Interviewer: The target is the D-alanyl carrier protein from Eubacteriales: MEEQIIAMLGDICGADPGEIQPDTALFDEGILDSFGLVQLIVALEEAFGVALDPAELERAQMATPDAIAATVRAAQG

The starting minibinder is: SWVRRYLERFAHYRNSDDPKLRKAFIEFEKKGNEYLELERKGASPEELERALRAVADALVRFLFKGGESLN

Predicted structure:
């Protein structure tokens, strides 16, 4: 899951291989902006069959590939 | 497009008891409708991208409990 999320991030953000690690601070390092984040959320919902509710999301849940994976797993139930 | 889907999916937040969520949704709705109108009229790719980025900014504010921006 984490490897697939990292691949999605590379495609959306145009990041080089190895630039994104499971603990990379995506917002603080400027890798992921608002437009990229929305594209990622749409892709995650489609790829993993989940729905991400704006009333339930926090910035920390989307801040790293590891956090994103945990958020997707929690949404899968 | 995801804009129309999310407008429909989150429409109940227009009447949310949380004023931060309600305000953030209304702004997202405004930007989303502007984008959809431009899309329907066949606006230029540059104009559509600019409008869509504005929708994304508003949606991210809505996503983080109506208050938090990325920076």
């Amino acid at each position: 899951m984490e490897e697939q999320i990292i691949a999605m991030l590379g495609d959306i953000c145009g990041a080089d291989p190895g630039e994104i690690q499971p603990d990379t601070a995506l917002f603080d390092e400027g890798i992921l902006d608002s437009f990229g984040l929305v594209q990622l959320i749409v892709a995650l919902e489609e790829a993993f069959g989940v729905a991400l509710d704006p009333a339930e999301l926090e910035r920390a849940q989307m801040a790293t590939p590891d956090a994103i994976a945990a958020t997707v797993r929690a949404a899968q139930g | 497009s995801w804009v129309r889907r999310y407008l429909e999916r989150f429409a109940h937040y227009r009447n949310s008891d949380d004023p931060k969520l309600r305000k953030a949704f209304i702004e997202f709705e405004k930007k989303g409708n502007e984008y959809l109108e431009l899309e329907r009229k066949g606006a230029s790719p540059e104009e559509l991208e600019r409008a869509l980025r504005a929708v994304a900014d508003a949606l991210v504010r809505f996503l983080f409990k109506g208050g938090e921006s990325l920076n």

Designer: All structures and binding effects discussed here are computed, not measured.

Interviewer: What happens when the binder's Glu68 goes to Ala?

Designer: The mutation is expected to enhance affinity, so this mutant becomes the incumbent. Glu68, in the loop after helix 3, rests against the target's Arg59, while Ala makes no lasting contact. The opposite charges look well matched, and the contacts don't explain why losing them helps.

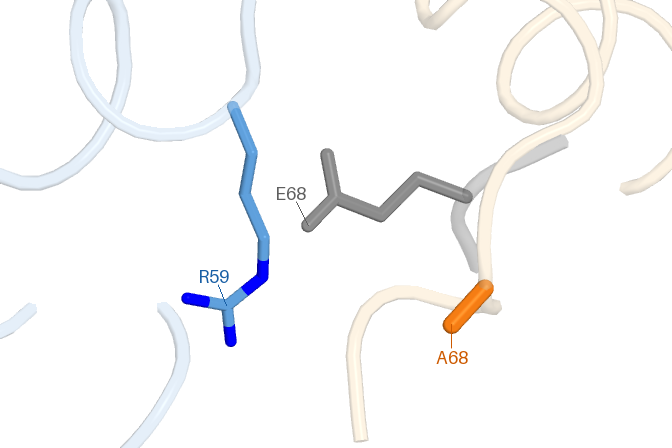
Glu68 to Ala beside the target's Arg59, with the old side chain gray, the new one orange and target residues blue. Here and below, any dashes link polar atoms that lie close in one sampled model; the discussion ignores those that don't recur across predictions.

Interviewer: How about Ala56 to Arg, in the binder's helix 3?

Designer: That is expected to reduce affinity. Ala56 sits against the target's Phe35 and Val38. Arg keeps those partners and reaches Gln39, but the binder's Trp2 and Leu52 lose their contacts with Val38 and Phe35, respectively. A long, charged side chain probably crowds this hydrophobic patch.

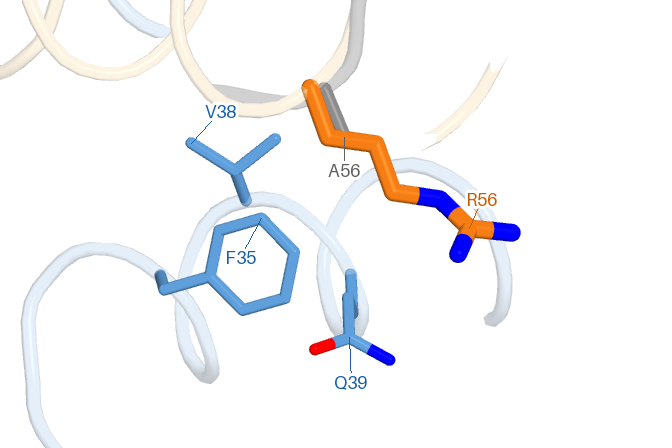
Ala56 to Arg with the target's Phe35, Val38 and Gln39, the old binder laid onto the new pose.

Interviewer: And the binder's Leu52 to Phe, on the same helix?

Designer: Affinity is expected to fall. Both side chains lie against the target's Phe35, so the ring finds no new partner. Leucine's shape may fit better, though the contacts don't show why.

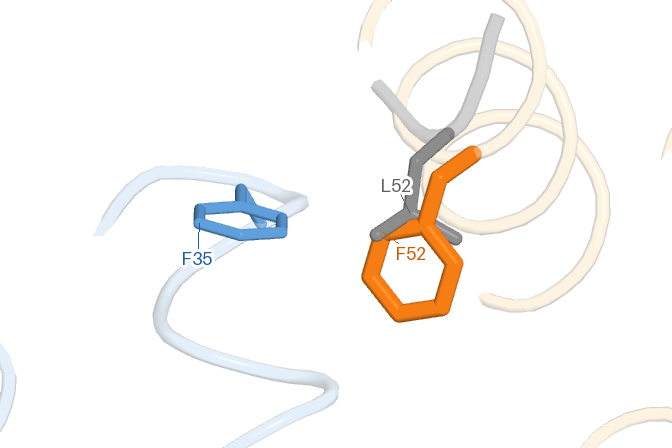
Leu52 to Phe beside the target's Phe35.

Interviewer: What does the binder's Leu59 to Ile do?

Designer: It is expected to reduce affinity. This helix 3 position keeps its contact with the target's Val38 and adds Pro54, while the binder's Val60 loses the target's Leu37. Isoleucine branches close to the backbone, which may suit the helix and its packing less well.

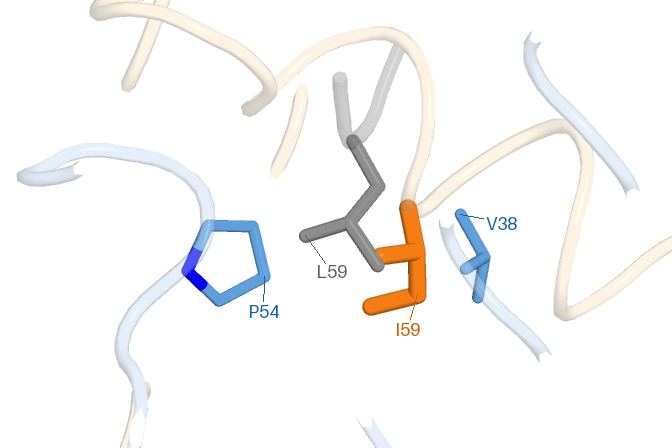
Leu59 to Ile with the target's Val38 and Pro54.

Interviewer: Suppose the binder's Leu63 goes to Trp.

Designer: Affinity is expected to stay about the same, and the incumbent keeps Leu. From helix 3, Leu63 touches the target's Pro54 and Leu57. Trp also reaches Val38 and Ile41 and hydrogen-bonds to the backbone of the target's Leu52. There seems to be room for a large hydrophobic group, but no net reward.

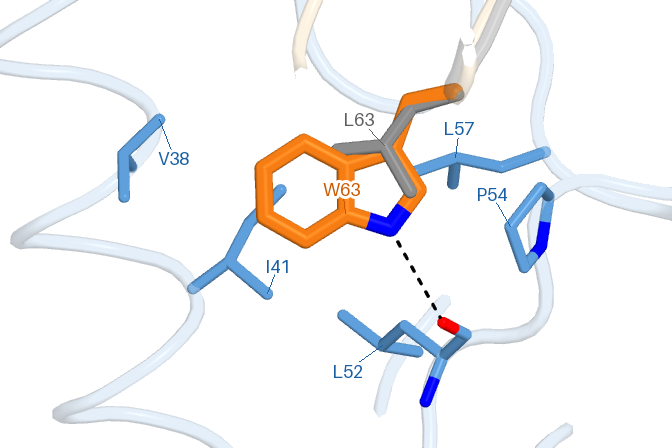
Leu63 to Trp among the target's Val38, Ile41, Leu52, Pro54 and Leu57.

Interviewer: What about Tyr6 to Trp, in the binder's helix 1?

Designer: This mutant is expected to have reduced affinity. Tyr6 leans on the target's Val42 and hydrogen-bonds to Glu45. Trp spreads across Val38, Ile41, Val42 and Pro54 but gives up that bond. The wider hydrophobic contact apparently cannot replace the hydroxyl's pairing with the acid.

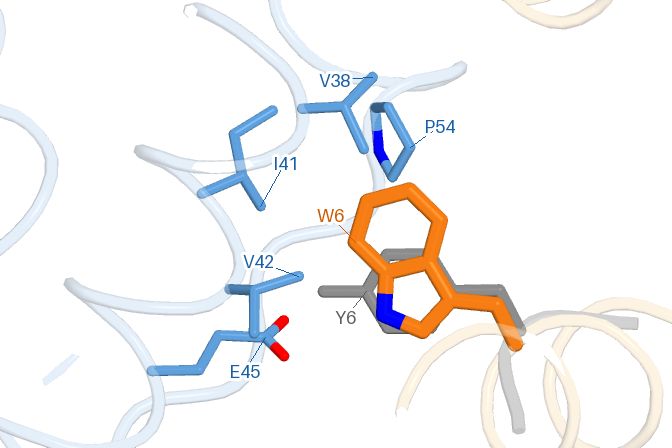
Tyr6 to Trp with the target's Val38, Ile41, Val42, Glu45 and Pro54.

Interviewer: How does the binder's Leu70 to Glu fare?

Designer: A drop in affinity is expected. Leu70, in the terminal loop, nestles against the target's Phe27, Asp33, Ser34 and Leu37, and its backbone hydrogen-bonds to Arg59. Glu holds none of these. A carboxylate is probably unwelcome among hydrophobic side chains and next to another acid.

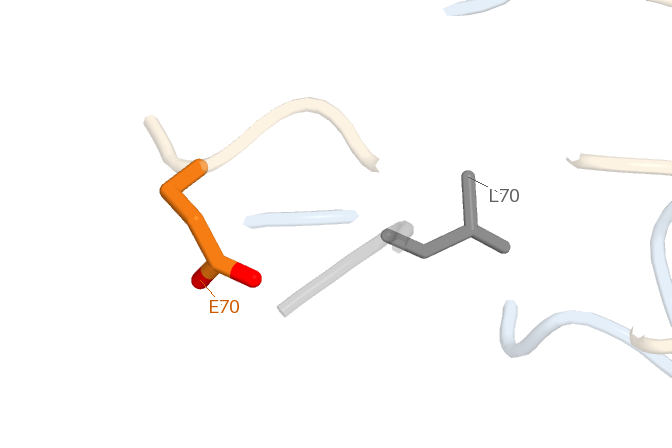
Leu70 to Glu, the old binder laid onto the new pose, with no target residue near enough to draw.

Interviewer: And Leu70 to Tyr?

Designer: That is also expected to reduce affinity. Tyr stays against the target's Phe27 and Asp33 and forms hydrogen bonds with Ser34 and Arg59, but it loses Leu37 and the original backbone bond to Arg59. The site seems to prefer a compact aliphatic group.

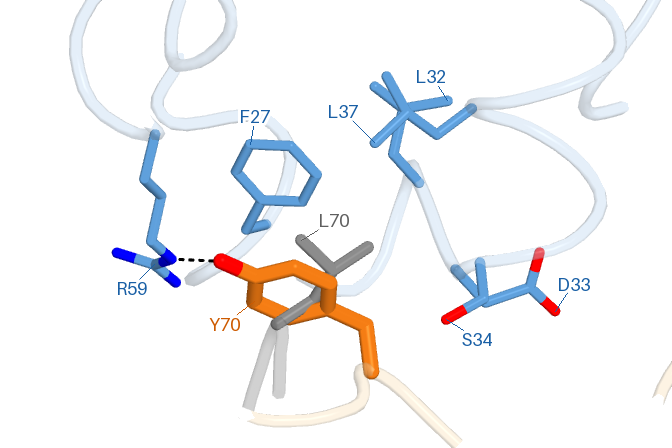
Leu70 to Tyr with the target's Phe27, Asp33, Ser34, Leu37 and Arg59.

Interviewer: What comes of the binder's Leu52 to Met?

Designer: Expected affinity goes down. Met fails to maintain leucine's contact with the target's Phe35, perhaps because it is more flexible. Taken with the Phe mutant, this suggests that shape matters here as well as hydrophobicity.

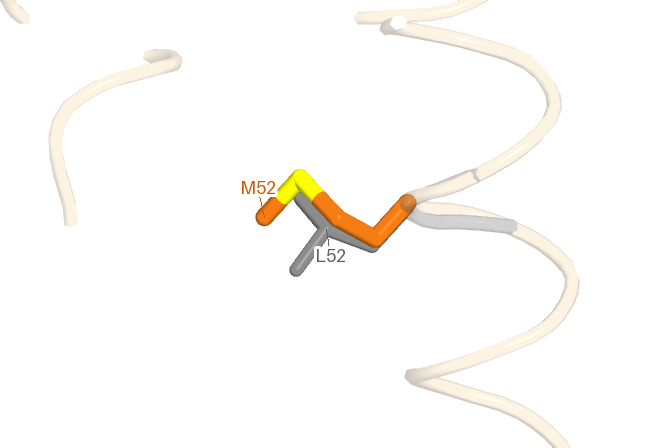
Leu52 to Met, the old binder laid onto the new pose, with no target residue near enough to draw.

Interviewer: What about Phe64 to Tyr, in the binder's helix 3?

Designer: It is expected to reduce affinity sharply. Phe64 lies among the target's Leu37, Leu57, Glu58 and Arg59, whereas Tyr only grazes Leu37. The backbone bond from the binder's Leu70 to Arg59 also disappears. The pocket probably has neither room nor a partner for the hydroxyl.

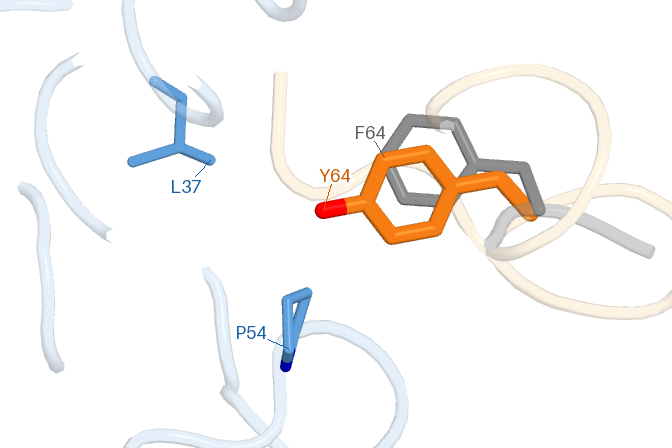
Phe64 to Tyr with the target's Leu37 and Pro54, the old binder laid onto the new pose.

Interviewer: And the binder's Leu63 to Val?

Designer: The mutation is expected to lower affinity. Val still touches the target's Pro54 but no longer reaches Leu57. Since Trp is tolerated, valine may be too short to fill the space.

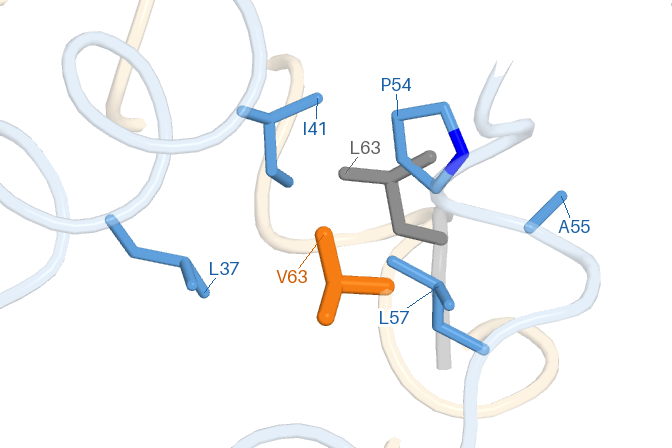
Leu63 to Val with the target's Leu37, Ile41, Pro54, Ala55 and Leu57.

Interviewer: What does Ser69 to Pro do in the binder's terminal loop?

Designer: It is expected to enhance affinity, and Pro69 joins Ala68 in the incumbent. Either residue only brushes the target's Arg59, so direct contacts don't account for the gain. Proline restricts the backbone and may help hold the binder's neighboring Leu70 in place.

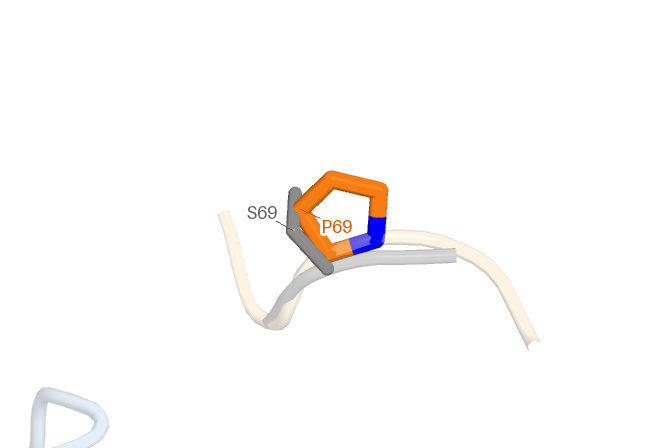
Ser69 to Pro, with no target residue near enough to draw.

Interviewer: How about the binder's Lys65 to Gly?

Designer: Enhanced affinity is expected, so Gly65 is carried forward too. Lys65, just past helix 3, touches the target's Ala55 and hydrogen-bonds to the backbone of Pro54 and Leu57. Gly merely skims those last two. The benefit may lie in the binder's own shape, since glycine readily adopts the turns that end a helix.

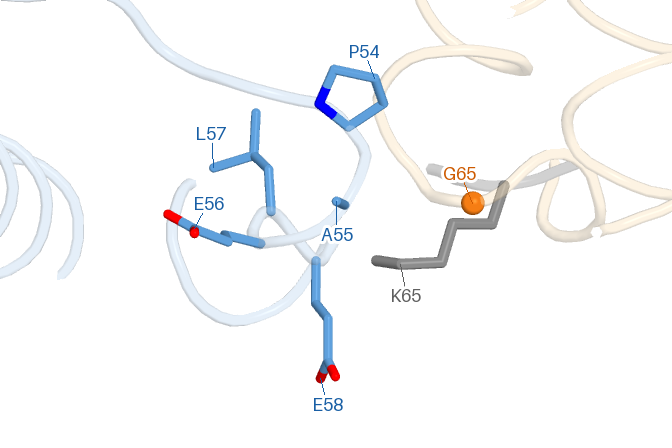
Lys65 to Gly beside the target's stretch from Pro54 to Glu58.

Interviewer: What happens with the binder's Tyr6 to Gln?

Designer: A large reduction in affinity is expected. Gln loses both the packing against the target's Val42 and Glu45 and the hydrogen bond to Glu45. Together with the Trp mutant, this suggests that the position needs both the ring and a well-placed hydroxyl.

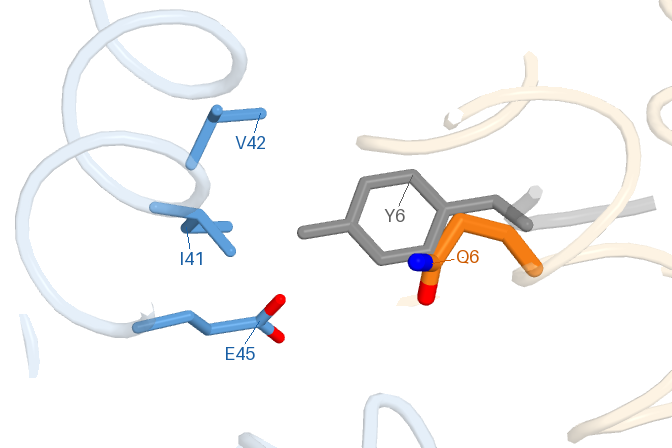
Tyr6 to Gln with the target's Ile41, Val42 and Glu45.

Interviewer: And Arg9 to Phe, also in the binder's helix 1?

Designer: This is expected to reduce affinity greatly. Arg9 forms a salt bridge with the target's Glu45, while Phe finds no stable partner. The binder's Arg5 pairs with Glu45 instead, but apparently cannot compensate.

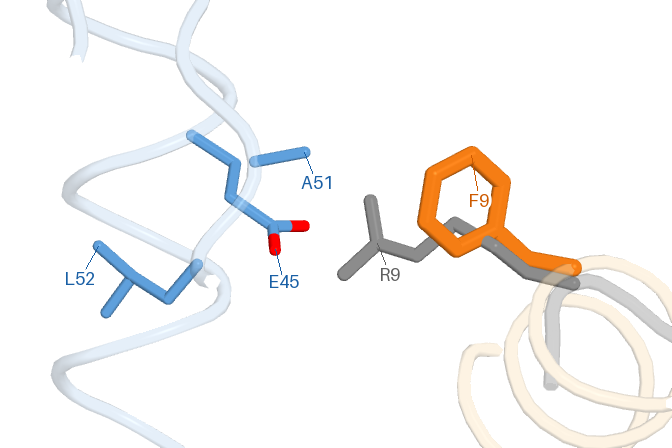
Arg9 to Phe with the target's Glu45, Ala51 and Leu52.

Interviewer: What of the binder's Phe64 to Lys?

Designer: Affinity is expected to fall steeply. In the incumbent, Phe64 fits against the target's Leu37, Leu57, Glu58, Arg59 and Met62. With Lys there is no reliable bound arrangement from which to read contacts. Trading the ring for a charge probably removes a hydrophobic anchor.

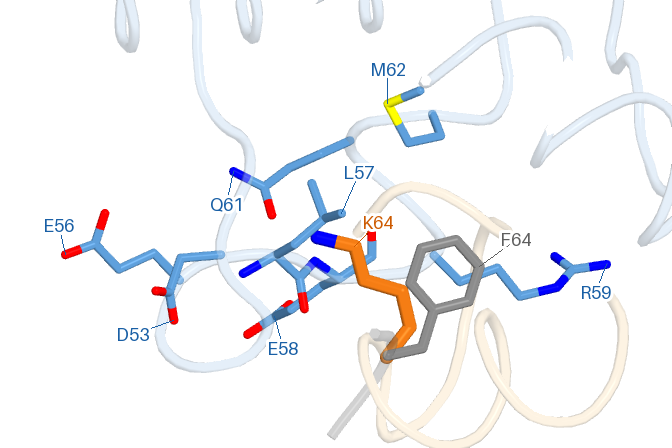
Phe64 to Lys near the target's Leu57, Glu58, Arg59 and Met62, the mutant laid onto the earlier design's pose.

Interviewer: How does the binder's Leu63 to Lys turn out?

Designer: It is expected to reduce affinity severely. Lys keeps the target's Pro54 and adds Ala55, but the binder's Tyr6 stops packing against Val42 and Glu45, and its Tyr13 loses a hydrogen bond to Asp53. A charge in this hydrophobic space seems to unsettle helix 1 as well.

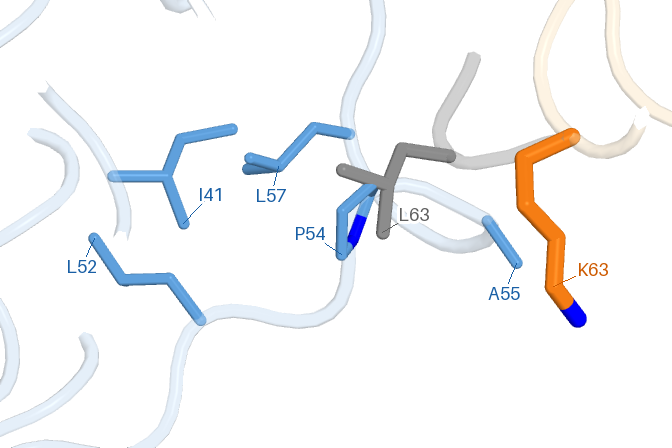
Leu63 to Lys with the target's Ile41, Leu52, Pro54, Ala55 and Leu57.

Interviewer: And Leu63 to Asn?

Designer: Here too, much lower affinity is expected. Asn touches the target's Pro54 and Ala55 and hydrogen-bonds to the Pro54 backbone, yet the binder's Tyr6 again loses its packing. Even an uncharged polar group seems a poor substitute for hydrophobic bulk.

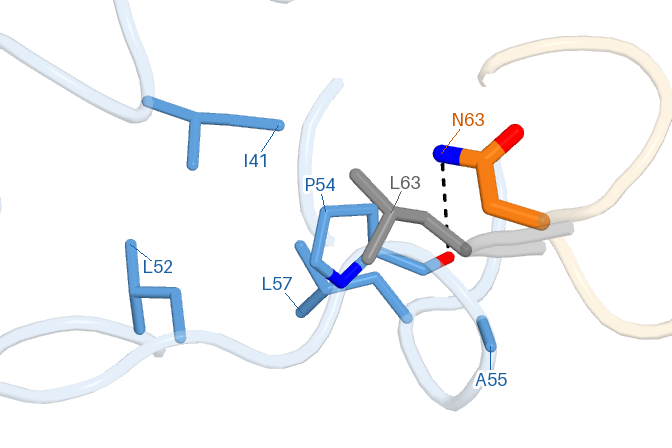
Leu63 to Asn with the target's Ile41, Leu52, Pro54, Ala55 and Leu57.

Interviewer: Which design comes out best overall?

Designer: The one combining Glu68 to Ala, Ser69 to Pro and Lys65 to Gly. It is expected to have far higher affinity than the start, and its interface is predicted with confidence.

Its sequence is: SWVRRYLERFAHYRNSDDPKLRKAFIEFEKKGNEYLELERKGASPEELERALRAVADALVRFLFGGGAPLN

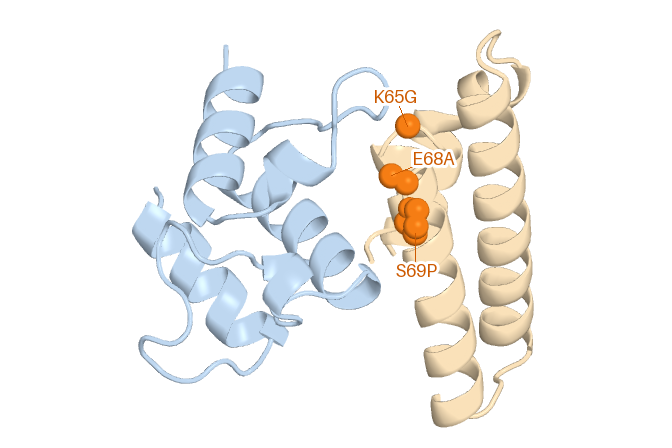
The final complex, with the target pale blue, the binder pale orange and the side chains that differ from the start as orange spheres.

Interviewer: So what does this target want from a binder?

Designer: The predictions favor a closely fitted hydrophobic core. On the binder, that means Phe64 against the target's Leu37, Leu57 and Met62, a sizable nonpolar residue such as Leu or Trp at position 63 over Pro54, and Leu70 by Phe27. The target's Phe35 and Val38 are best met by the binder's Leu52, small Ala56 and Leu59. Its Glu45 calls for the hydroxyl of the binder's Tyr6 and the positive charge of Arg9.

In the binder's terminal loop, the predictions favor Gly65, Ala68 and Pro69, possibly for their backbone preferences, since they barely engage the target. They disfavor polar or charged groups at positions 63, 64 and 70, a bulky charged residue at 56, and extra contacts gained at the cost of the pairings with the target's Glu45.